Design review of a minibinder against a bacterial DUF2147 protein

The target is a bacterial DUF2147 domain-containing protein, possibly represented here by a single domain. Its binding site spans several strands, a helix and neighbouring loops.

Target sequence: MKTVLTSAAIFLLISFTVADQLTGRWESKRSEKGNVTGVVFKSDTSFEAYINKKPFVSGQYTYRDNIFSFVDNGCEGKRGVYKIVFFSNNDSLRFEPVTDSCDQRRGGMSRLVLGRVK

Starting binder, 76 residues: NPFNSSEKALAKALIMYLAFNQGSSMSFGLSIEKTKHYIKILEEFIERGDDEFKDIYKQILEALKEELKELEAAAQ

Here is the predicted structure of the unmutated complex.
């Protein structure tokens, strides 16, 4: 009985940890021109991106199996699909493009590195 | 508002590009024609807009003009 309960608890904890990895606030380092980019991923599966604390785009996303799929109000409703790669003990993330026909977004997203804001 | 919804969406996409590009060099990967088109749109946004993003539009405009010079030099 104790071993079974322990195994069930471990599975649930792993499940919750994966589901919660993205939710929260993430920010870039300051660029050479002095800009800081951030994104808040909300639990209602909306997000808001900002530059220098000023929101400029928002949208809706799904996140499953490390695949981030989203639409925003800056790319004519075009859906973007990216693999999120966590690194630095899951305190940093980057985006690998899977498909995105919004050229300006795809170019930027491929270079974006975000750190978790605690 | 003198700009259609597609032009407004383009401005947001250009802000995304600047905001997400953390490198010391910016390349938009655009044709000369598209680069000139985006420069014109941003100049109109800066001139006509009382917009909290004017400083950001100016940074993007500077980067686009620098890339245009490089593109035109490479084409000659």

The binder's first helix supplies most of the starting interface. Its Lys12, Ile15, Met16 and Ala19 gather around Phe56 on a target strand, while its Tyr17 and Phe20 reach the target helix. All structures and binding outcomes here are computed, and none is measured.

The first step combines A9S, Y17R and L18Y, which make for a far better predicted binder than the start. Where binder Tyr17 only rested against target Gln104, Arg17 hydrogen-bonds to it and reaches Gly107. Gln104 also trades a hydrogen bond with binder Tyr38 for one with the backbone of binder Phe28. A long, flexible donor plausibly suits this polar helix surface, though no replacement is isolated, and binder positions 9 and 18 remain peripheral. All three carry forward in the current lead.

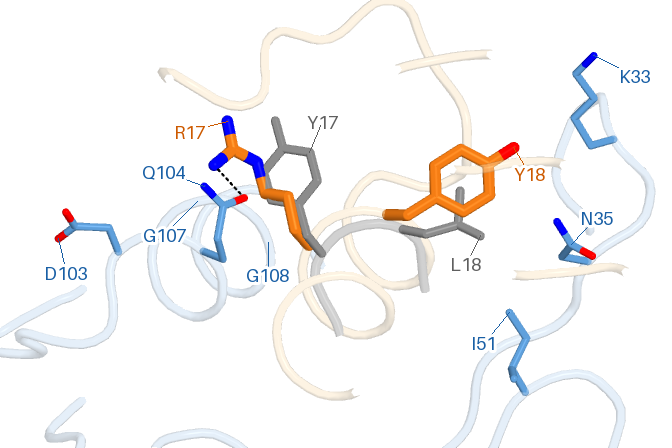
Y17R and L18Y near target Lys33, Asn35, Gln104 and Gly107, with old side chains gray, new ones orange and target residues blue. These views use one predicted model apiece and draw its polar contacts as dashes; some don't hold up in repeat predictions, and the text doesn't count them.

With R17H and A19N, the binder is predicted to be far weaker than the current lead. Binder His17 keeps the bond to target Gln104 but falls short of Gly107. Binder Asn19 still bonds to target Thr37, yet sets a polar amide against hydrophobic Ile51. Either change could be costly.

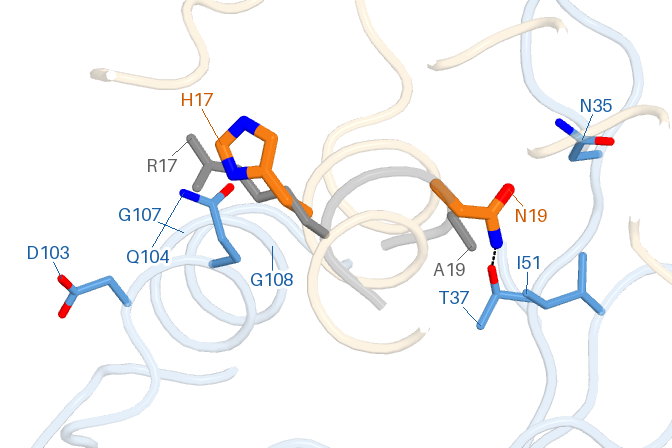
R17H and A19N with target Thr37, Ile51, Gln104 and Gly107.

Computed against the current lead, A13L, Q22I and F53Y are strongly negative for binding. Binder Leu13 settles against target Gly74 and Cys75, Ile22 swaps a hydrogen bond to target Ser28 for packing nearby, and Tyr53 leaves target Phe56 to bond with the Pro55 backbone. The backbone bonds from binder Phe28 and Glu52 disappear, suggesting that the added bulk shifts the fit.

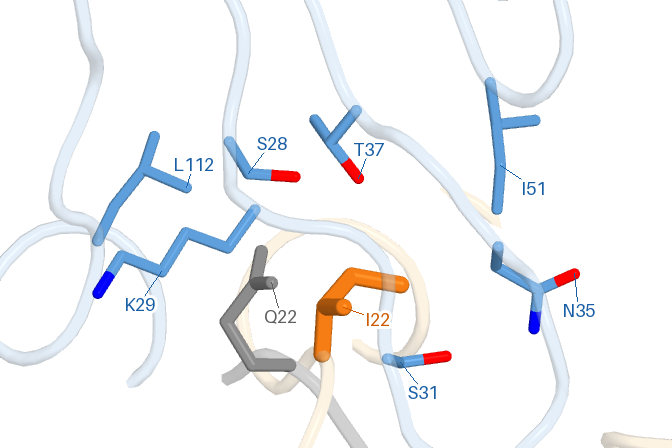
Q22I with target Ser28, Ser31, Asn35 and Ile51.

The M16W, R17A and A19P variant is predicted to bind far less strongly. Binder Trp16 reaches beyond methionine's contacts to target Val39, Phe47 and Ala49, and bonds to Asp72. However, binder Ala17 loses the bond to target Gln104, and Pro19 loses the backbone bond to target Thr37. Proline may also distort the helix, so tryptophan's own effect is unresolved.

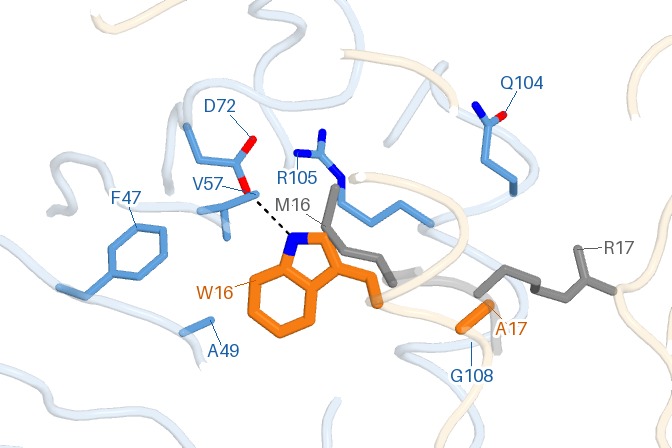
M16W and R17A with target Phe47, Ala49, Asp72 and Gln104.

Together, R17E and F20Y are expected to weaken the complex. Binder Tyr20 keeps phenylalanine's contacts and adds target Ala49. Binder Glu17 still meets target Gln104, but neither it nor binder Phe28 hydrogen-bonds there. These losses point toward position 17, where an acid may sit poorly near target Asp103.

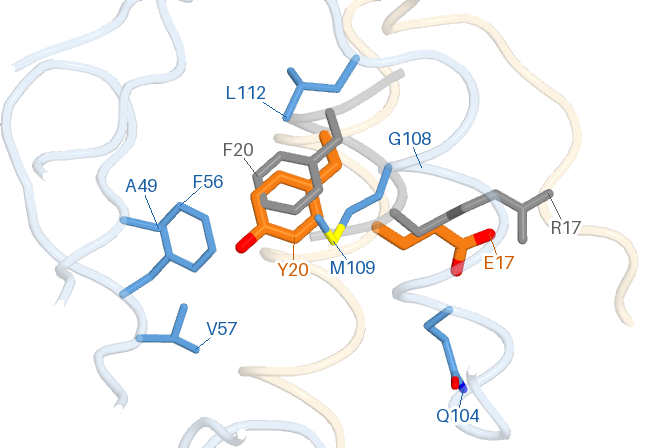
F20Y and R17E with target Ala49, Phe56, Gln104 and Met109.

Carrying M16K and N21Q, the binder falls far below the current lead in predicted binding. Its Lys16 forms a salt bridge with target Asp72 but gives up methionine's contacts with Val57, Gly74 and Arg105, while its Gln21 draws back from target Arg111. The salt bridge may not repay the cost of placing a charge in a largely nonpolar spot.

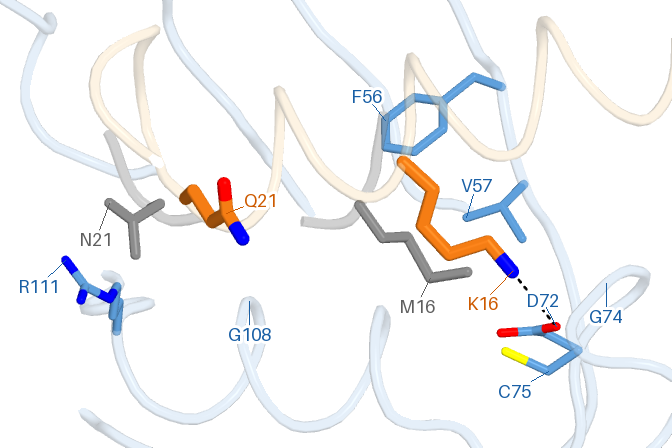
M16K and N21Q with target Phe56, Val57, Asp72 and Arg111.

In the next step, E52F and Q59H make for a far worse predicted binder. Binder Phe52 stays against target Lys54 but lacks glutamate's complementary charge and loses the backbone hydrogen bond. Binder His59 drops the bond to target Asn35, which binder Tyr18 picks up, apparently without making up the loss.

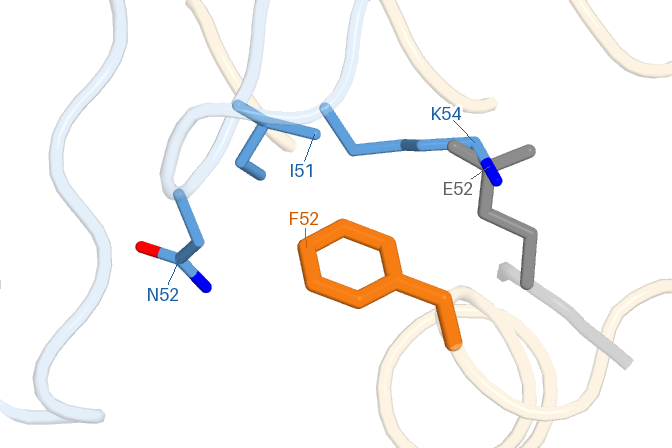
E52F with target Ile51, Asn52 and Lys54.

With Q22E, E52D and F53M, predicted binding is comparable to that of the current lead, which stays in place. Binder Glu22 and Asp52 lose the hydrogen bonds to target Ser28 and Lys54, and binder Met53 shifts from target Phe56 to Ile51 while still touching Lys54. Those bonds seem dispensable, or new packing offsets them.

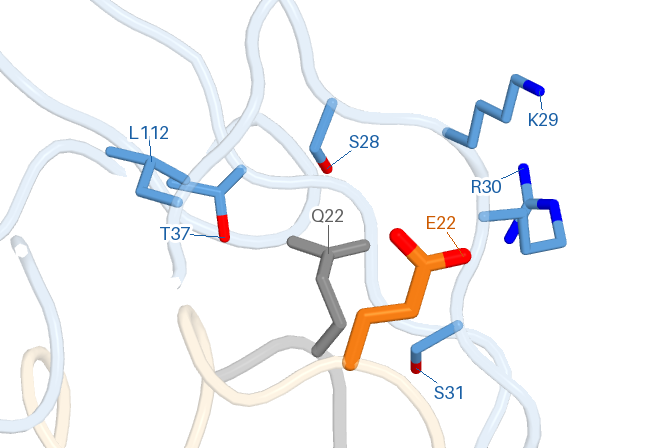
Q22E with target Ser28, Lys29 and Ser31.

The computed outcome for M16A and R17F is negative for binding. Of methionine's partners, binder Ala16 retains only target Phe56. Binder Phe17 lies against target Gln104 without the hydrogen bond or the reach to Gly107. Both replacements remove interactions, and either may account for the decline.

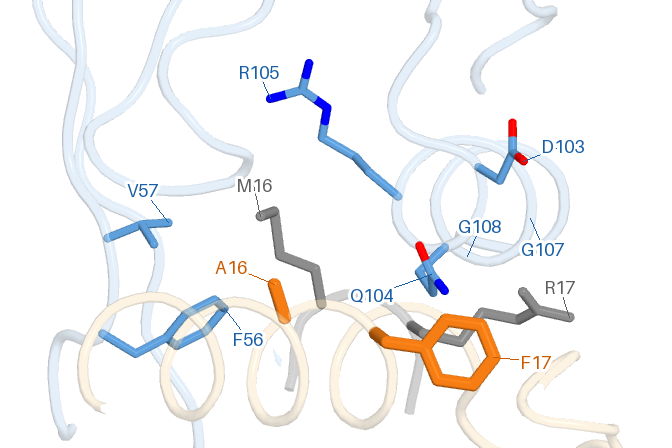
M16A and R17F with target Phe56, Val57, Gln104 and Gly107.

The A19L and F28Y variant is predicted to bind less strongly. Binder Leu19 adds contact with target Asn35 but loses the backbone bond to Thr37, and binder Tyr28 loses the one to target Gln104. Binder Phe20 also leaves target Phe56, perhaps because leucine props the helix away from the strands.

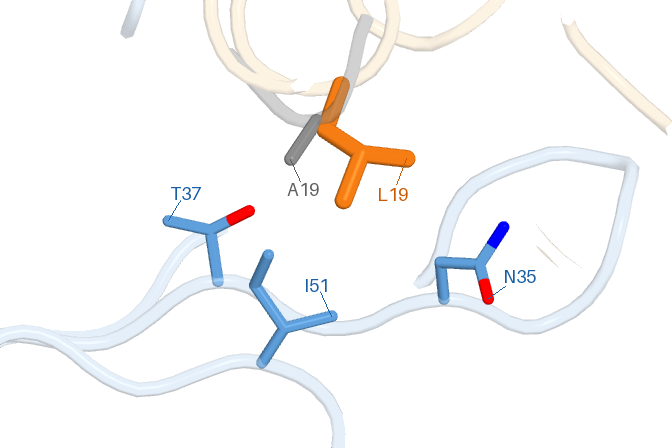
A19L with target Asn35, Thr37 and Ile51.

S25R and E52H are expected to leave the complex about as strong as before, and neither is kept. Binder Arg25 only grazes target Arg111, as serine did. Binder His52 remains against target Lys54 without the backbone bond, suggesting that neither this bond nor a negative charge is essential here.

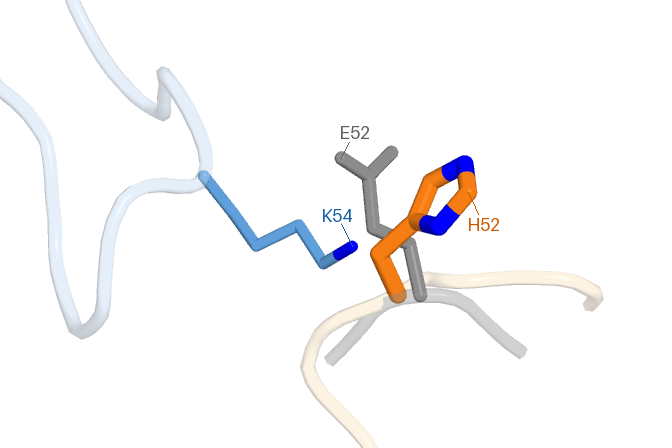
E52H beside target Lys54.

Carrying F20I, Q22S and E52H, the binder greatly underperforms the current lead in modelled binding. Its Ile20 loses the ring's contacts with target Phe56 and Met109, and its Ser22 no longer bonds to target Ser28. Since E52H is tolerated in the preceding step, suspicion falls on the other two, especially the loss of aromatic packing.

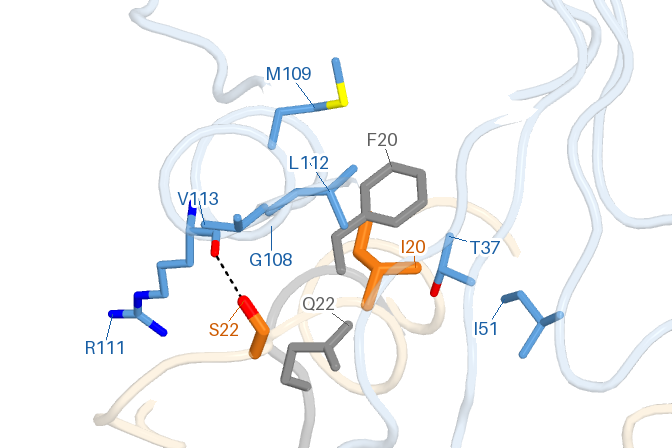
F20I and Q22S with target Thr37, Met109, Arg111 and Leu112.

Against this target, M16A and F20D make for a worse predicted binder. Binder Ala16 loses target Val57 and Gly74, and binder Asp20 keeps only target Leu112 from the ring's broad footprint. A methyl group and a short acid probably cover this hydrophobic surface poorly. The contacts do not explain why the drop is smaller than in the F20I step.

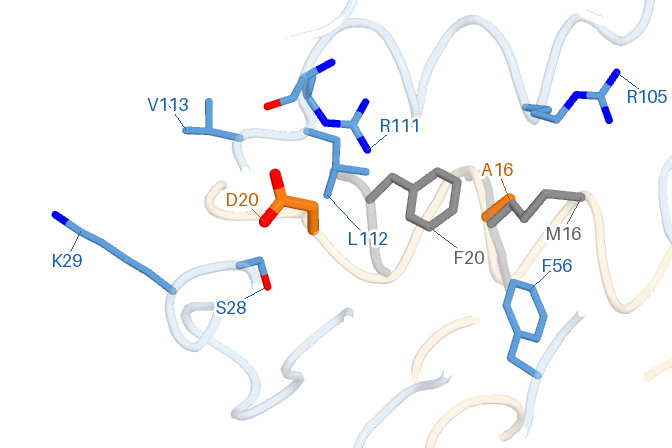
F20D and M16A with target Phe56, Arg105 and Leu112.

With S24Y, F28N and I56Y, the binder is predicted to be far weaker. Its Tyr24 and Tyr56 gain packing against target Arg111 and Ile51, respectively. However, binder Asn28 loses the backbone bond to target Gln104, and binder Gln59 loses its bond to target Asn35, possibly displaced by the new ring one helical turn away.

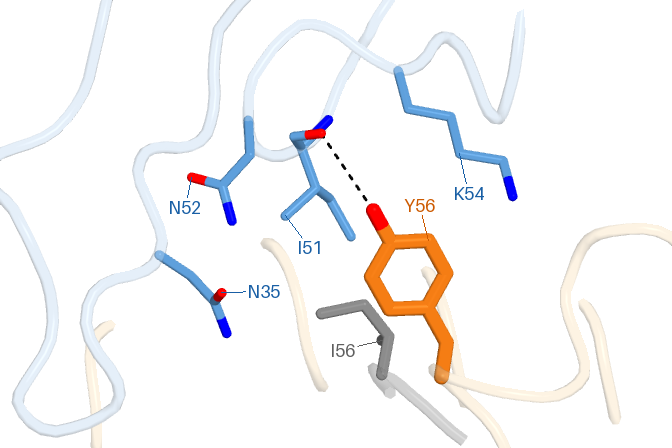
I56Y with target Asn35, Ile51 and Lys54.

Computed against the current lead, K8R and F20Y are positive for binding, and both carry forward. Binder Tyr20 covers the same target residues as phenylalanine: Thr37, Phe56, Gly108, Met109 and Leu112. New hydrogen bonds join binder Lys12 to the target Asn73 backbone, and the backbones of binder Gln22 and target Arg111. Binder position 8 has no lasting contact before or after, so the gain may reflect a subtle reseating that cannot be assigned to either replacement alone. The result does make R17E the likelier liability in the earlier pairing with F20Y.

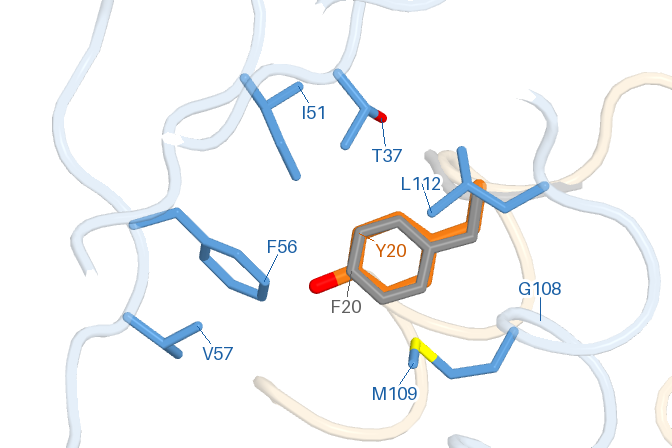
F20Y with target Thr37, Phe56, Gly108, Met109 and Leu112.

The R17Y and Y18F variant is predicted to bind far less strongly than this new lead. Restoring binder Tyr17 removes the bond to target Gln104 and the contact with Gly107, while binder Phe18 moves from target Lys33 to Ile51. Binder Ser6 and Ser9 also lose their bonds to target Glu76, suggesting a shift along the helix.

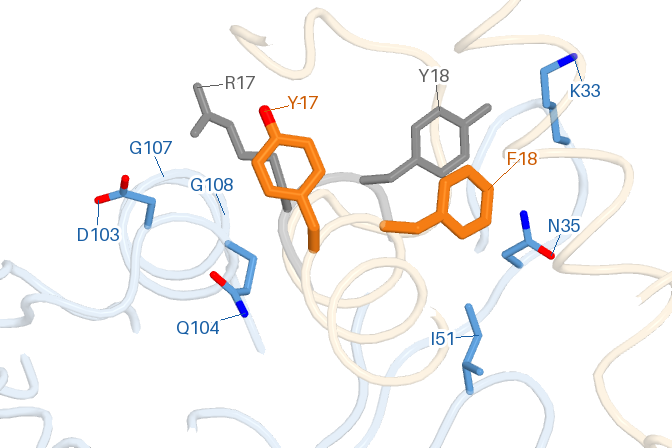
R17Y and Y18F with target Lys33, Ile51, Gln104 and Gly107.

I15Q, A19V and S24A make for a far worse predicted binder. Binder Gln15 only skims target Phe56, where isoleucine sat firmly, and binder Ala24 loses serine's marginal contacts. Binder Val19 adds target Thr37 and Phe56, while binder Tyr20 leaves Phe56. A polar amide is plausibly a poor partner for that aromatic ring.

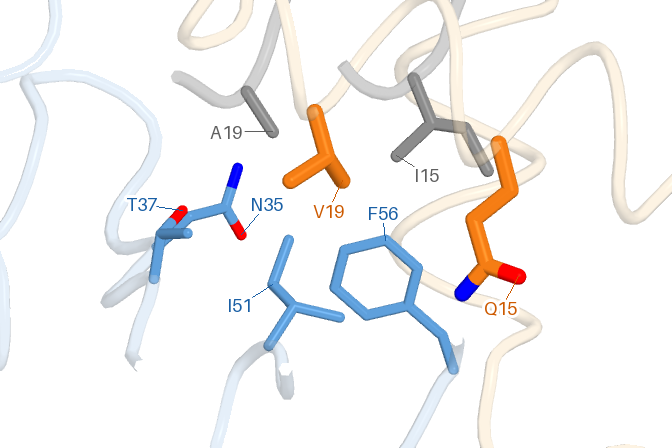
A19V and I15Q with target Thr37, Ile51 and Phe56.

With A19V and E70A, predicted binding is comparable to the current lead's, and neither is kept. Binder position 70 is away from the interface. Binder Val19 adds target Thr37, while binder Tyr18 and Tyr20 lose target Lys33 and Phe56, respectively. Valine looks like an even trade, which implicates I15Q in the preceding step, although S24A is not excluded.

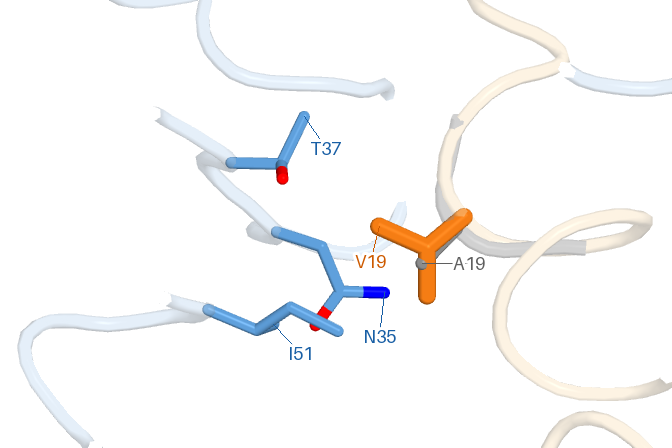
A19V with target Asn35, Thr37 and Ile51.

The computed outcome for S5E and A19V is about flat, leaving the current lead unchanged. Neither serine nor glutamate at binder position 5 holds a contact. Binder Val19 again meets target Thr37 and Ile51 with the same losses nearby, supporting the view that valine is tolerated without benefit.

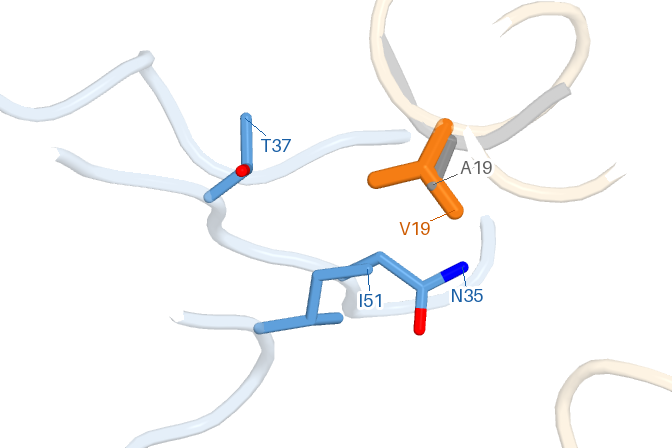
A19V beside target Asn35, Thr37 and Ile51.

The best design overall carries K8R, A9S, Y17R, L18Y and F20Y. It is predicted to bind far better than the start, and its interface is modelled with confidence.

Final binder: NPFNSSERSLAKALIMRYAYNQGSSMSFGLSIEKTKHYIKILEEFIERGDDEFKDIYKQILEALKEELKELEAAAQ

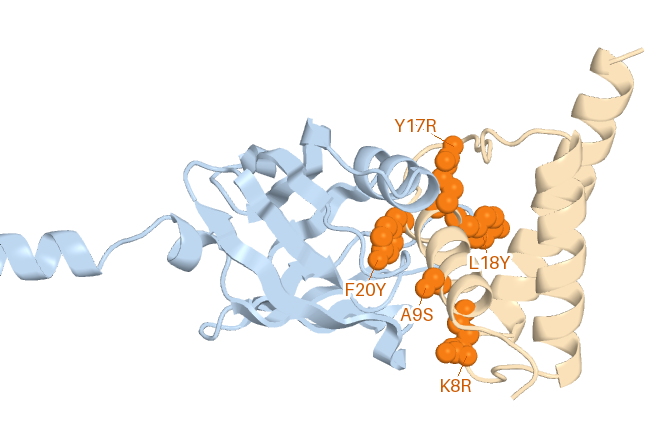
The whole final complex, with the target pale blue, the binder pale orange and side chains that differ from the start as orange spheres.

The predictions favor a binder helix that lays hydrophobic side chains over target Phe56 and its neighbours, with hydrogen bonds around the rim. Because every step combines replacements, the preferences at single positions are inferences. On the binder, they are a nonpolar Ile15, a long, uncharged Met16, an aromatic ring at position 20 (tyrosine in the best design) and a small alanine or valine at position 19. Arg17 bonds to target Gln104 while reaching Gly107, and every step that replaces it fares worse.

At the rim, the predictions favor keeping the bonds from binder Ser6 and Ser9 to target Glu76, from the binder Phe28 backbone to target Gln104, and from binder Gln59 to target Asn35. Binder positions 5, 25 and 70 tolerate the replacements tried, and position 52 accepts aspartate or histidine. The predictions disfavor polar or undersized side chains in place of the hydrophobic groups at 15, 16 and 20, asparagine, proline or leucine at 19, and added bulk that gains packing at the expense of the rim's hydrogen bonds.